# Heavy-Chain Loops on a RidA Surface: An Antibody Fv Studied by Substitution

The target is a RidA family protein from Pseudomonadota; the family is best known for clearing reactive enamine and imine intermediates. The binder is an antibody Fv, with its heavy chain marked H: and its light chain L:. Residues are numbered sequentially along each chain, not by an antibody scheme. Every structure here is a model, and every change in binding is a computed prediction, not a laboratory measurement.

Target sequence: MSIERLAGGARGRSRATIHDGRVYTVATAPDTNQNLAGQTAQTLAALDRNLADAGTDKSRILAATVYIVDIGEKDEMDAVWCEWIGPAKNWPQRACVCTGLAGDTLVEITLVAALPD

Starting design, VH then VL: VH: EVQLVESGGALVQPGRSLRLSCAASGFTLDGSISHWVRQAPGKGLEWVSGISILGYIKGYADSVKGRFTISRDNAKNSLYLQVNSLRAEDTALYYCVKQDIPYRRGGRLLPYFSYWGQGTLVTVSS VL: DIVMTQFPLSLPVTPGEPASISCRSSQSLLDDKGNTYLDWYLQKPGQSPQLLIYLVSNRASGVPDRFSGSGSGTDFTLKISRVEAEDVGVYYCMQSLENLTFGQGTRLEIK

The predicted pose of the binder on its target:
């Protein structure tokens, strides 16, 4: 099967890729002049758009990795994530790890979702 | 640098409607819990309505259910309260409130803030 | 809904004396992460409410150390060790576990 690619604004990478019934995508907050909760909200909104443009939604996420600059702030990110992801039937496998991120970015989230059957 | 500025309050007759606005600056409303709280002249504080971190969950006091609608416009960074079928008992100063989320670093609670605007006055007079 | 009951409702105090305000919630304000969502506010005449104490016992920035909060579960207390003229106003306890609910207010006055 061919690989479908959704264009993003960044050189050298796609906003999302689709292959074999799976969507691979990533986002950060477009506005980094806000705290971790605000950046998480914008990141998750961008992921909603990426998933919708790929023909799926957050109820079909299989796996996610959350990268945050400061692991001590994990609860702030989690408050936003838990409202976003909703009921337990929609919960993906997830890891949250601490790492350096570019510029003033506090959070970056990558995920894999299934296309509808 | 956090500011909340309410507007839209007016003197109106019973049964009329108003749209109250709250413009936020210094933070993004998306990712914050926000509320409307009112205070009738000479009276205490009464919670009116709240909107969750992402806006998925909205709450209303029993006294305003079915008449008031809270909403948030993330593009304009603004919180709204549509107040319909106004009654004399709705006369109050209406505050916009940002509720902080407590979080910890290394088990230690970080500073926690609560921000209130100056309020916008709604007067319902027959 | 969580009901907040506050007493006394009126508190005349001589300057330099201690003051104590009680607040009771209709259910526990403790969440599963160990936070107890009880805050205290002071509304000075003509002003918006100002946060004094958050999460039971933590003083907000700029609040003098003569203010202290305590309590657990459903019973909470705000204490002022030595009342000053600038402390005049209405004190509210507030829960934020489920929406917001305020006590009736305690009017502190200098007699």
């Amino acid at each position: 099967m061919s690989i479908e690619r959704l264009a993003g604004g960044a050189r050298g990478r796609s906003r999302a890729t689709i292959h074999d019934g799976r969507v691979y995508t990533v986002a950060t907050a477009p506005d980094t002049n806000q705290n971790l909760a605000g950046q998480t909200a914008q990141t998750l909104a961008a992921l909603d758009r990426n998933l919708a443009d790929a023909g799926t939604d957050k109820s079909r996420i299989l796996a996610a990795t959350v990268y945050i600059v400061d692991i001590g702030e994990k609860d702030e990110m989690d408050a936003v994530w838990c409202e976003w992801i909703g009921p337990a039937k929609n919960w993906p496998q997830r890891a949250c790890v601490c790492t350096g991120l570019a510029g003033d970015t506090l959070v970056e989230i990558t995920l894999v979702a299934a296309l509808p059957d | 640098e956090v500011q909340l500025v309410e507007s839209g309050g007016a003197l109106v007759q019973p049964g009329r409607s108003l749209r109250l606005s709250c413009a936020a600056s210094g933070f993004t409303l998306d990712g914050s819990i926000s509320h409307w709280v009112r205070q009738a002249p000479g009276k205490g504080l009464e919670w009116v309505s709240g909107i969750s971190i992402l806006g998925y969950i909205k709450g209303y006091a029993d006294s305003v259910k079915g008449r008031f609608t809270i909403s948030r416009d993330n593009a304009k960074n603004s919180l709204y309260l549509q107040v319909n079928s106004l009654r004399a008992e709705d006369t109050a100063l209406y505050y916009c409130v940002k509720q902080d989320i407590p979080y910890r670093r290394g088990g230690r609670l970080l500073p926690y803030f609560s921000y209130w605007g100056q309020g916008t006055l709604v007067t319902v007079s027959s | 809904d969580i009901v907040m009951t506050q007493f006394p409702l009126s508190l005349p105090v001589t300057p330099g004396e201690p003051a104590s305000i009680s607040c009771r919630s209709s259910q526990s304000l403790l969440d599963d992460k160990g936070n107890t969502y009880l805050d205290w506010y002071l509304q000075k005449p003509g002003q918006s409410p100002q946060l004094l104490i958050y999460l039971v016992s933590n003083r907000a920035s700029g609040v003098p150390d003569r203010f202290s909060g305590s309590g657990s579960g459903t019973d909470f207390t705000l204490k002022i060790s030595r009342v000053e003229a600038e402390d005049v106003g209405v004190y509210y306890c507030m829960q934020s576990l489920e929406n917001l609910t305020f006590g009736q207010g305690t009017r502190l006055e200098i007699k």

In the starting model, the heavy chain makes all the main contacts, on a surface of helices and loops. In CDR-H1, H:T28 hydrogen-bonds to the target's Q34. In CDR-H2, H:I53 and H:L54 lie against a helical patch that includes A41, A79, V80 and W84, while S52, I53, L54 and Y56 of H: all hydrogen-bond to E83. H:Y56 also reaches K58. In CDR-H3, H:I101 meets A79, H:Y103 meets E76, and H:R105 forms a salt bridge with D70. This design is the first reference; each variant below is compared with the reference of its moment.

1. The first variant carries the mutations H:I53P and H:R104F. In the reference, I53 sits in CDR-H2 against target A79 and V80, with a backbone hydrogen bond to E83; R104, in CDR-H3, only grazes G72. Predicted affinity falls, and the reference stands. The model cannot place either new residue reliably. One possible reason is that rigid proline suits this backbone-bonded position poorly, but the two mutations are not separated.

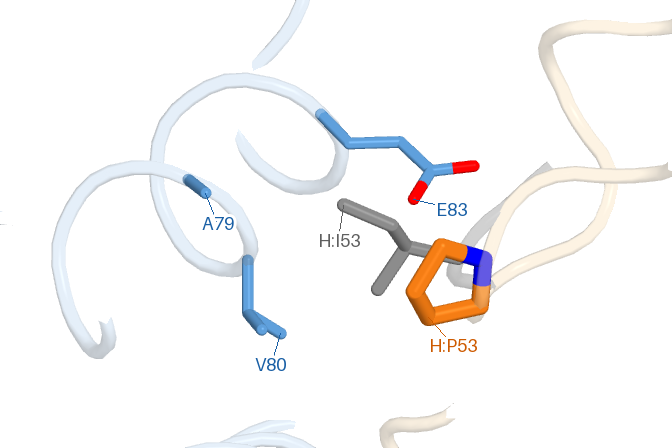
H:I53P beside target residues A79, V80 and E83, with the old side chain gray, the new one orange and the target's residues blue. These views use one predicted model apiece and draw its polar contacts as dashes; a bond that most other predictions lack is treated as absent in the text.

2. Next come H:G31M, H:L54W and H:Y56R. G31, in CDR-H1, lightly approaches target A37 and A41. L54 nestles among A41, V80, E83 and W84, and Y56 lies over E83 and W84 while hydrogen-bonding to K58; both also make backbone hydrogen bonds to E83. The variant is predicted to bind far worse, so nothing is carried forward. No trustworthy placement emerges for the three new residues. Tryptophan may be too large for the space leucine fills, though any of the three could contribute.

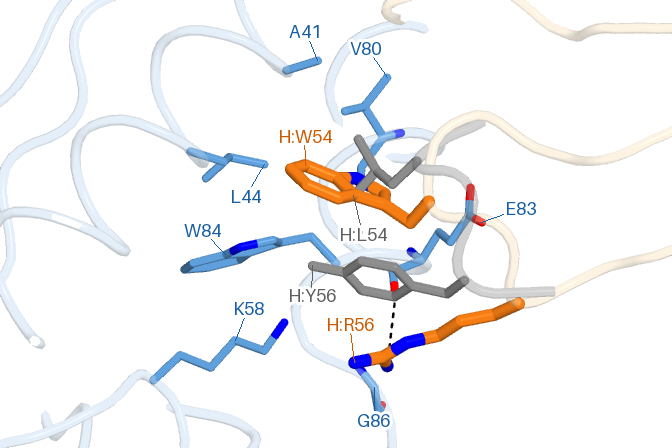
H:L54W and H:Y56R near target residues A41, K58, V80, E83 and W84.

3. This variant combines H:T28Y, H:I53N and H:Y103N. T28 hydrogen-bonds to target Q34, I53 covers A79 and V80, and Y103, in CDR-H3, rests on E76. Predicted affinity drops steeply, and the reference is kept. The new contacts cannot be read with confidence. Both asparagines replace larger, less polar side chains, which probably costs contact with the helix.

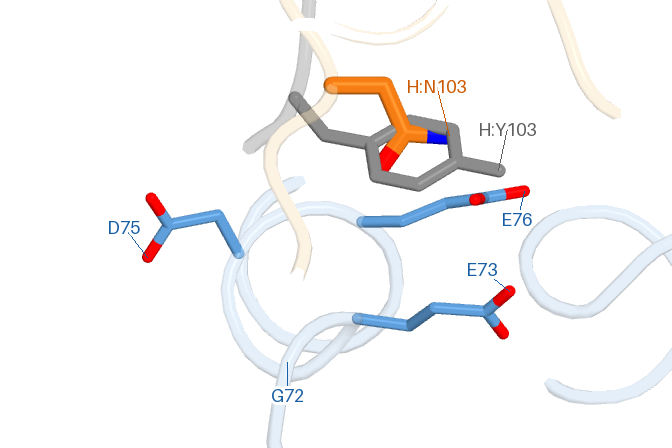
H:Y103N near target residues G72, E73, D75 and E76, with the variant laid onto the earlier design's pose.

4. Two neighbours in CDR-H2 change together: H:I53F and H:L54Y. The old pair covers target A41, A79, V80 and W84, and each residue makes a backbone hydrogen bond to E83. The variant is predicted to bind much worse and is set aside. Its interface is not modelled dependably. Two aromatic rings may simply be too bulky where two aliphatic side chains fitted.

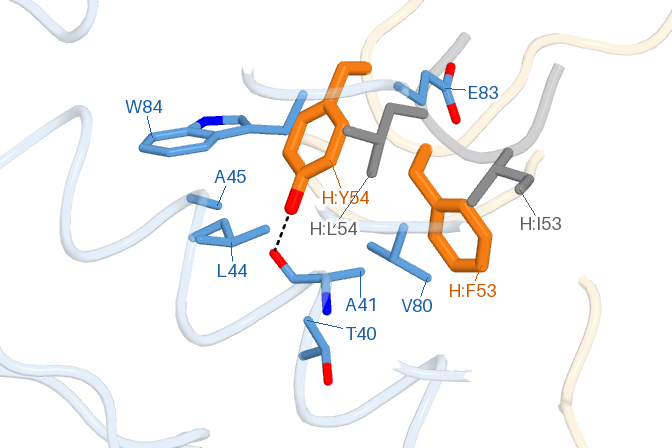
H:L54Y and H:I53F near target residues A41, V80, E83 and W84.

5. Here the mutations are H:T28K, H:R105Y and H:G106S. T28 hydrogen-bonds to target Q34; R105 pairs with D70 and touches G72; G106 has no steady contact. Predicted affinity rises, and all three mutations enter the new reference. K28 now only brushes Q34, but Y105 hydrogen-bonds to D70 and lies against D70, G72 and E73, while S106 gains a backbone-to-backbone hydrogen bond with G72. Nearby, Y103 reaches A79, and R104 makes a backbone hydrogen bond to D75. Tyrosine's broad, polar-tipped ring plausibly suits this loop, but the gain belongs to the trio.

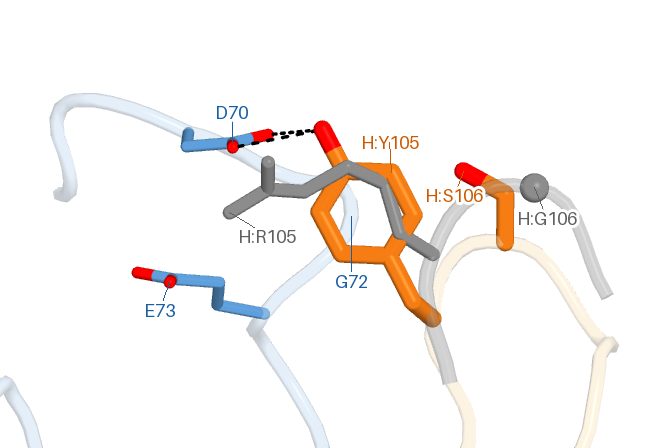
H:R105Y and H:G106S near target residues D70, G72 and E73.

6. The next variant has H:G31W, H:I53Y and H:R104H. G31 sits close to target A37, I53 keeps its contacts with A79, V80 and E83, and R104 holds D75 through its backbone. Predicted binding is far weaker, and the reference is unchanged. The model gives no reliable arrangement for the new side chains. The added bulk at 31 and 53 may crowd the helices.

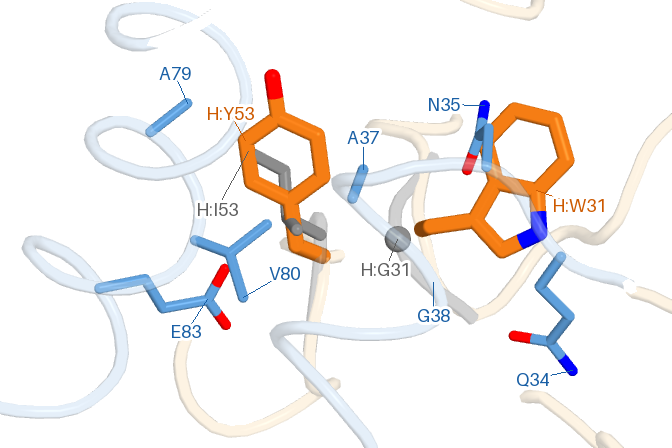
H:I53Y and H:G31W near target residues A37, G38, A79, V80 and E83.

7. Now H:I57V is paired with H:R104G. I57, at the edge of CDR-H2, comes only marginally near target E83; R104 makes its backbone hydrogen bond to D75. The variant is predicted to bind worse, and neither mutation is kept. V57 behaves like I57, but G104 keeps only a faint contact with D75. Y103 loses E76 and A79, and Y105 loses its hydrogen bond to D70, while R108 gains a salt bridge with D70. Flexible glycine may let the loop rearrange at a net cost.

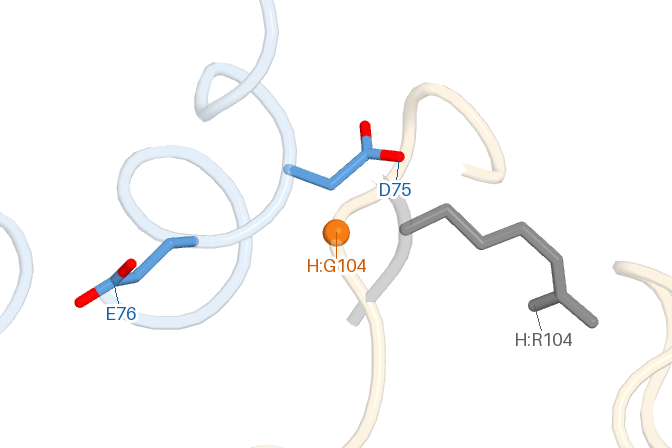
H:R104G near target residues D75 and E76.

8. H:I57V appears again, this time with H:L54N. L54 still fills the space between target A41, V80, E83 and W84; I57 remains peripheral to E83. Predicted affinity falls sharply, and the reference stays. The new interface is too uncertain to describe. Polar asparagine probably replaces leucine's apolar contact poorly, and I57V came with a smaller predicted loss in its other pairing.

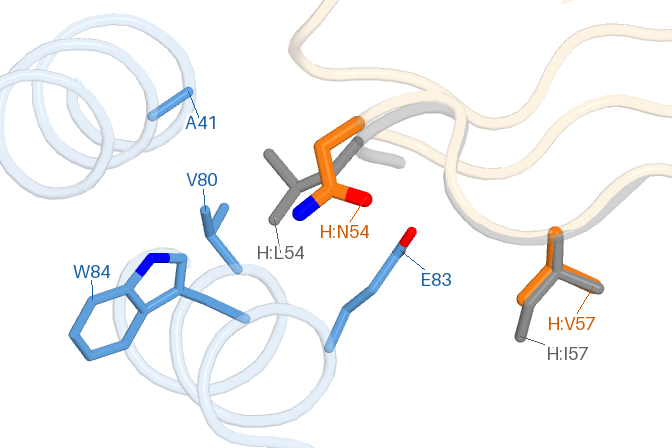
H:L54N and H:I57V near target residues A41, V80, E83 and W84, with the variant laid onto the earlier design's pose.

9. Three contact positions change at once: H:I53V, H:L54N and H:Y103K. I53 and L54 hold the helical patch and E83 as before, and Y103 lies on target D75, E76 and A79. The variant is predicted to be a far poorer binder, so the reference remains. None of the replacements can be positioned with confidence. Losing apolar surface at 54 is a likely factor; K103, though oppositely charged to D75 and E76, does not rescue the combination.

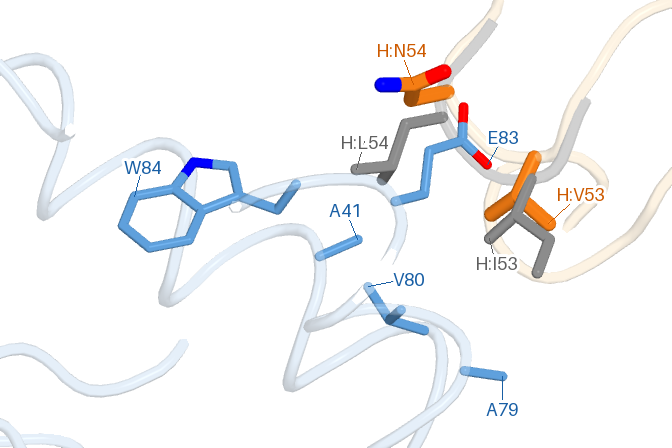
H:L54N and H:I53V near target residues A41, A79, V80, E83 and W84, with the variant laid onto the earlier design's pose.

10. The mutations are H:D30M and H:Y103F. D30, in CDR-H1, lightly meets target G38 and A41; Y103 covers D75, E76 and A79. This variant is predicted to bind better, and both mutations join the reference. M30 now rests on A41, and F103 retains all three of Y103's partners, although I53 loses V80. Apolar methionine probably suits the alanine better than charged aspartate, but the pair shares the credit.

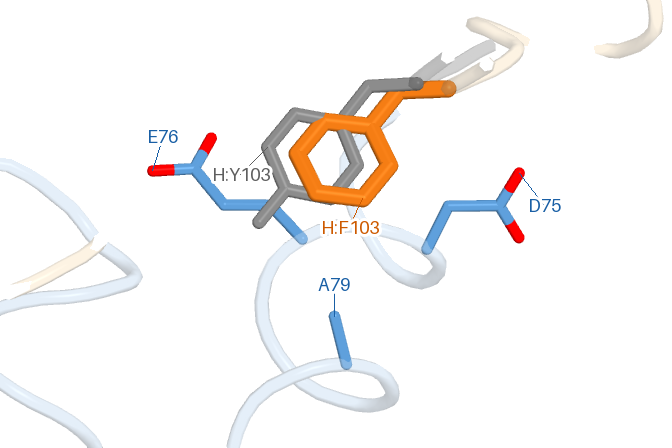
H:Y103F near target residues D75, E76 and A79.

11. H:Y56W is tried with H:R104T. Y56 lies against target E83 and W84 and makes a backbone hydrogen bond to E83; R104 makes one to D75. Predicted affinity declines greatly, and both mutations are dropped. W56 keeps the packing but not the hydrogen bond. T104 keeps its backbone bond and adds another to D75, yet Y105 loses contact with D70. These losses may outweigh the gain at 104.

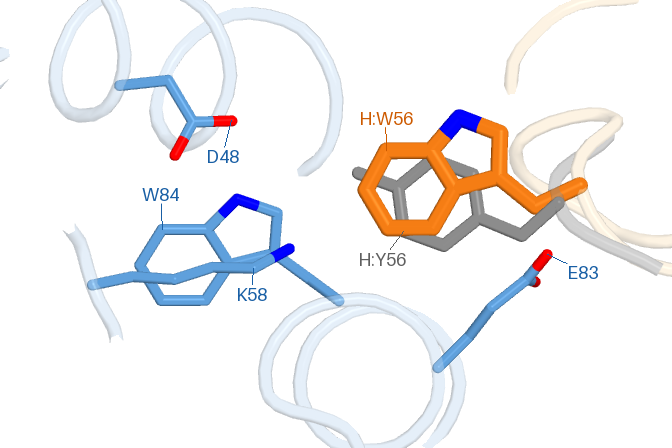
H:Y56W near target residues D48, K58, E83 and W84.

12. This variant has H:M30S and H:Y105R. M30 touches target A41, while Y105 hydrogen-bonds to D70 and spreads over D70, G72 and E73. It is predicted to bind far worse, and the reference holds. S30 has only slight contact with Q34 and A41. R105 forms a salt bridge with D70 but no longer covers the loop. The whole pose shifts: K28 gains Q34 and I53 regains V80, but F103 loses D75 and A79, and R104 loses its backbone bond. One charge pair apparently does not replace the broader contact.

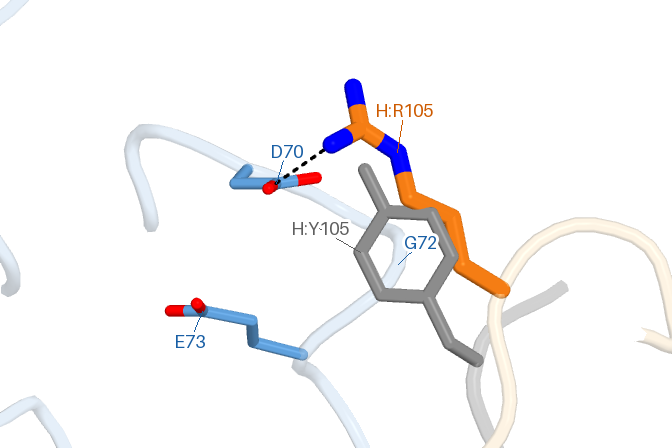
H:Y105R near target residues D70, G72 and E73.

13. Two CDR-H3 residues change: H:I101L and H:F113E. In the reference, neither has a steady contact with the target. Predicted affinity rises, and both mutations are carried forward. Neither L101 nor E113 gains a steady target contact, so the contacts do not explain the improvement.

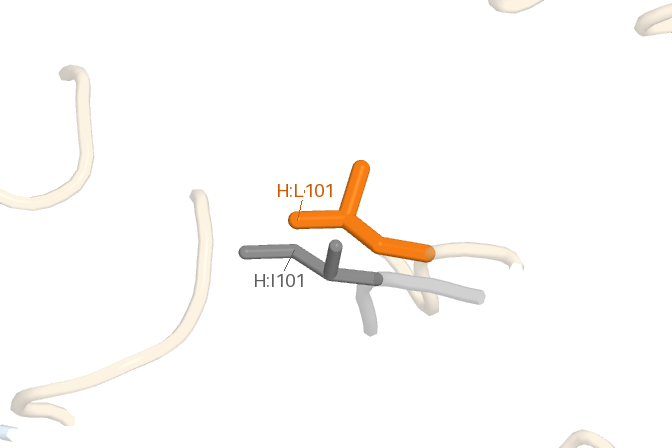
H:I101L in CDR-H3, with no target residue close enough to be drawn.

14. H:L29D, in CDR-H1, is joined by L:D32S, in CDR-L1. Neither original residue steadily touches the target. The variant is predicted to bind worse, and the reference is retained. D29 actually gains a hydrogen bond and packing with target N35, while S32 stays clear of the target. I53, however, loses A79, which may offset the new polar contact.

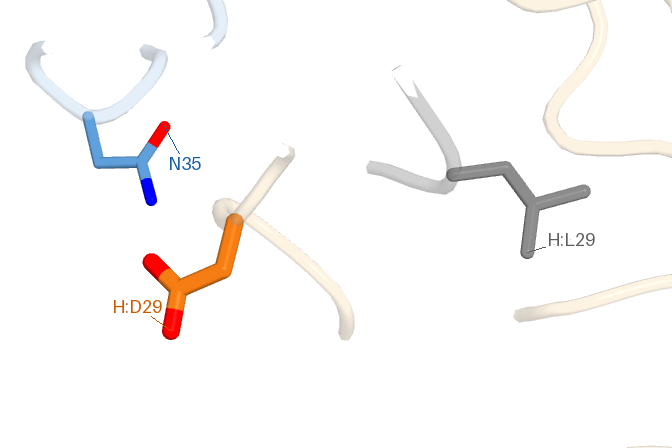
H:L29D near target residue N35, with the old binder laid onto the new pose.

15. H:L29D returns with a different partner, L:N99G in CDR-L3. Again, neither original residue has a steady target contact. Predicted binding is much worse, and the reference does not change. D29 makes the same contacts with target N35, and G99 makes none. The contacts do not account for so large a loss.

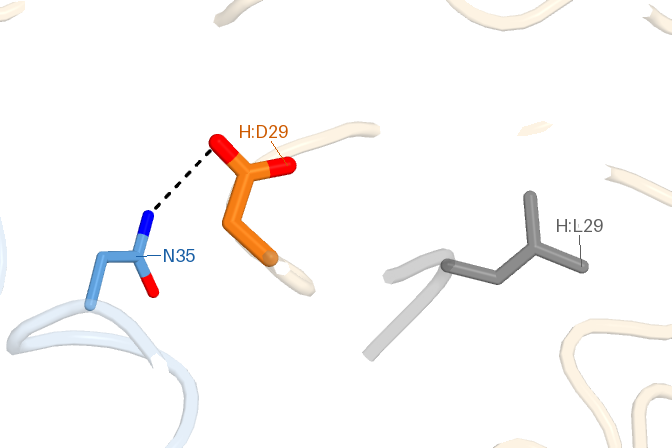
H:L29D near target residue N35, with the old binder laid onto the new pose.

The overall best is therefore the variant from paragraph 13. It carries T28K, D30M, I101L, Y103F, R105Y, G106S and F113E, all in H:, and is predicted to bind far better than the starting design.

Final design, VH then VL: VH: EVQLVESGGALVQPGRSLRLSCAASGFKLMGSISHWVRQAPGKGLEWVSGISILGYIKGYADSVKGRFTISRDNAKNSLYLQVNSLRAEDTALYYCVKQDLPFRYSGRLLPYESYWGQGTLVTVSS VL: DIVMTQFPLSLPVTPGEPASISCRSSQSLLDDKGNTYLDWYLQKPGQSPQLLIYLVSNRASGVPDRFSGSGSGTDFTLKISRVEAEDVGVYYCMQSLENLTFGQGTRLEIK

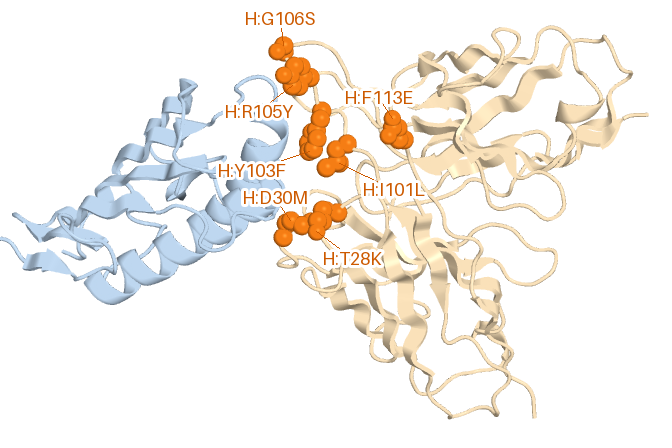
The whole final complex, with the target pale blue, the binder pale orange and the side chains that differ from the start shown as orange spheres.

**What this target wants from a binder**

The predictions favor a heavy-chain interface in three parts. In CDR-H2, they favor aliphatic I53 and L54 against A41, A79, V80 and W84, with backbone hydrogen bonds to E83, and tyrosine at 56. Every replacement tried at these three positions came with a predicted loss, whether larger, polar or, at 53, a smaller valine, though always alongside other mutations.

In CDR-H3, an aromatic residue at 103 suits D75, E76 and A79: phenylalanine came with a gain, asparagine and lysine with losses. Tyrosine at 105 looks better than arginine beside D70, G72 and E73, since the swap was tried in both directions, though never alone. R104 is best left in place, even though its listed contact is through the backbone.

In CDR-H1, apolar M30 is favored near the alanines, and bulk at G31 is best avoided. L29D is a caution: a new hydrogen bond does not guarantee better predicted binding. Finally, I101L and F113E show that residues away from the target may matter, for reasons the contacts leave open.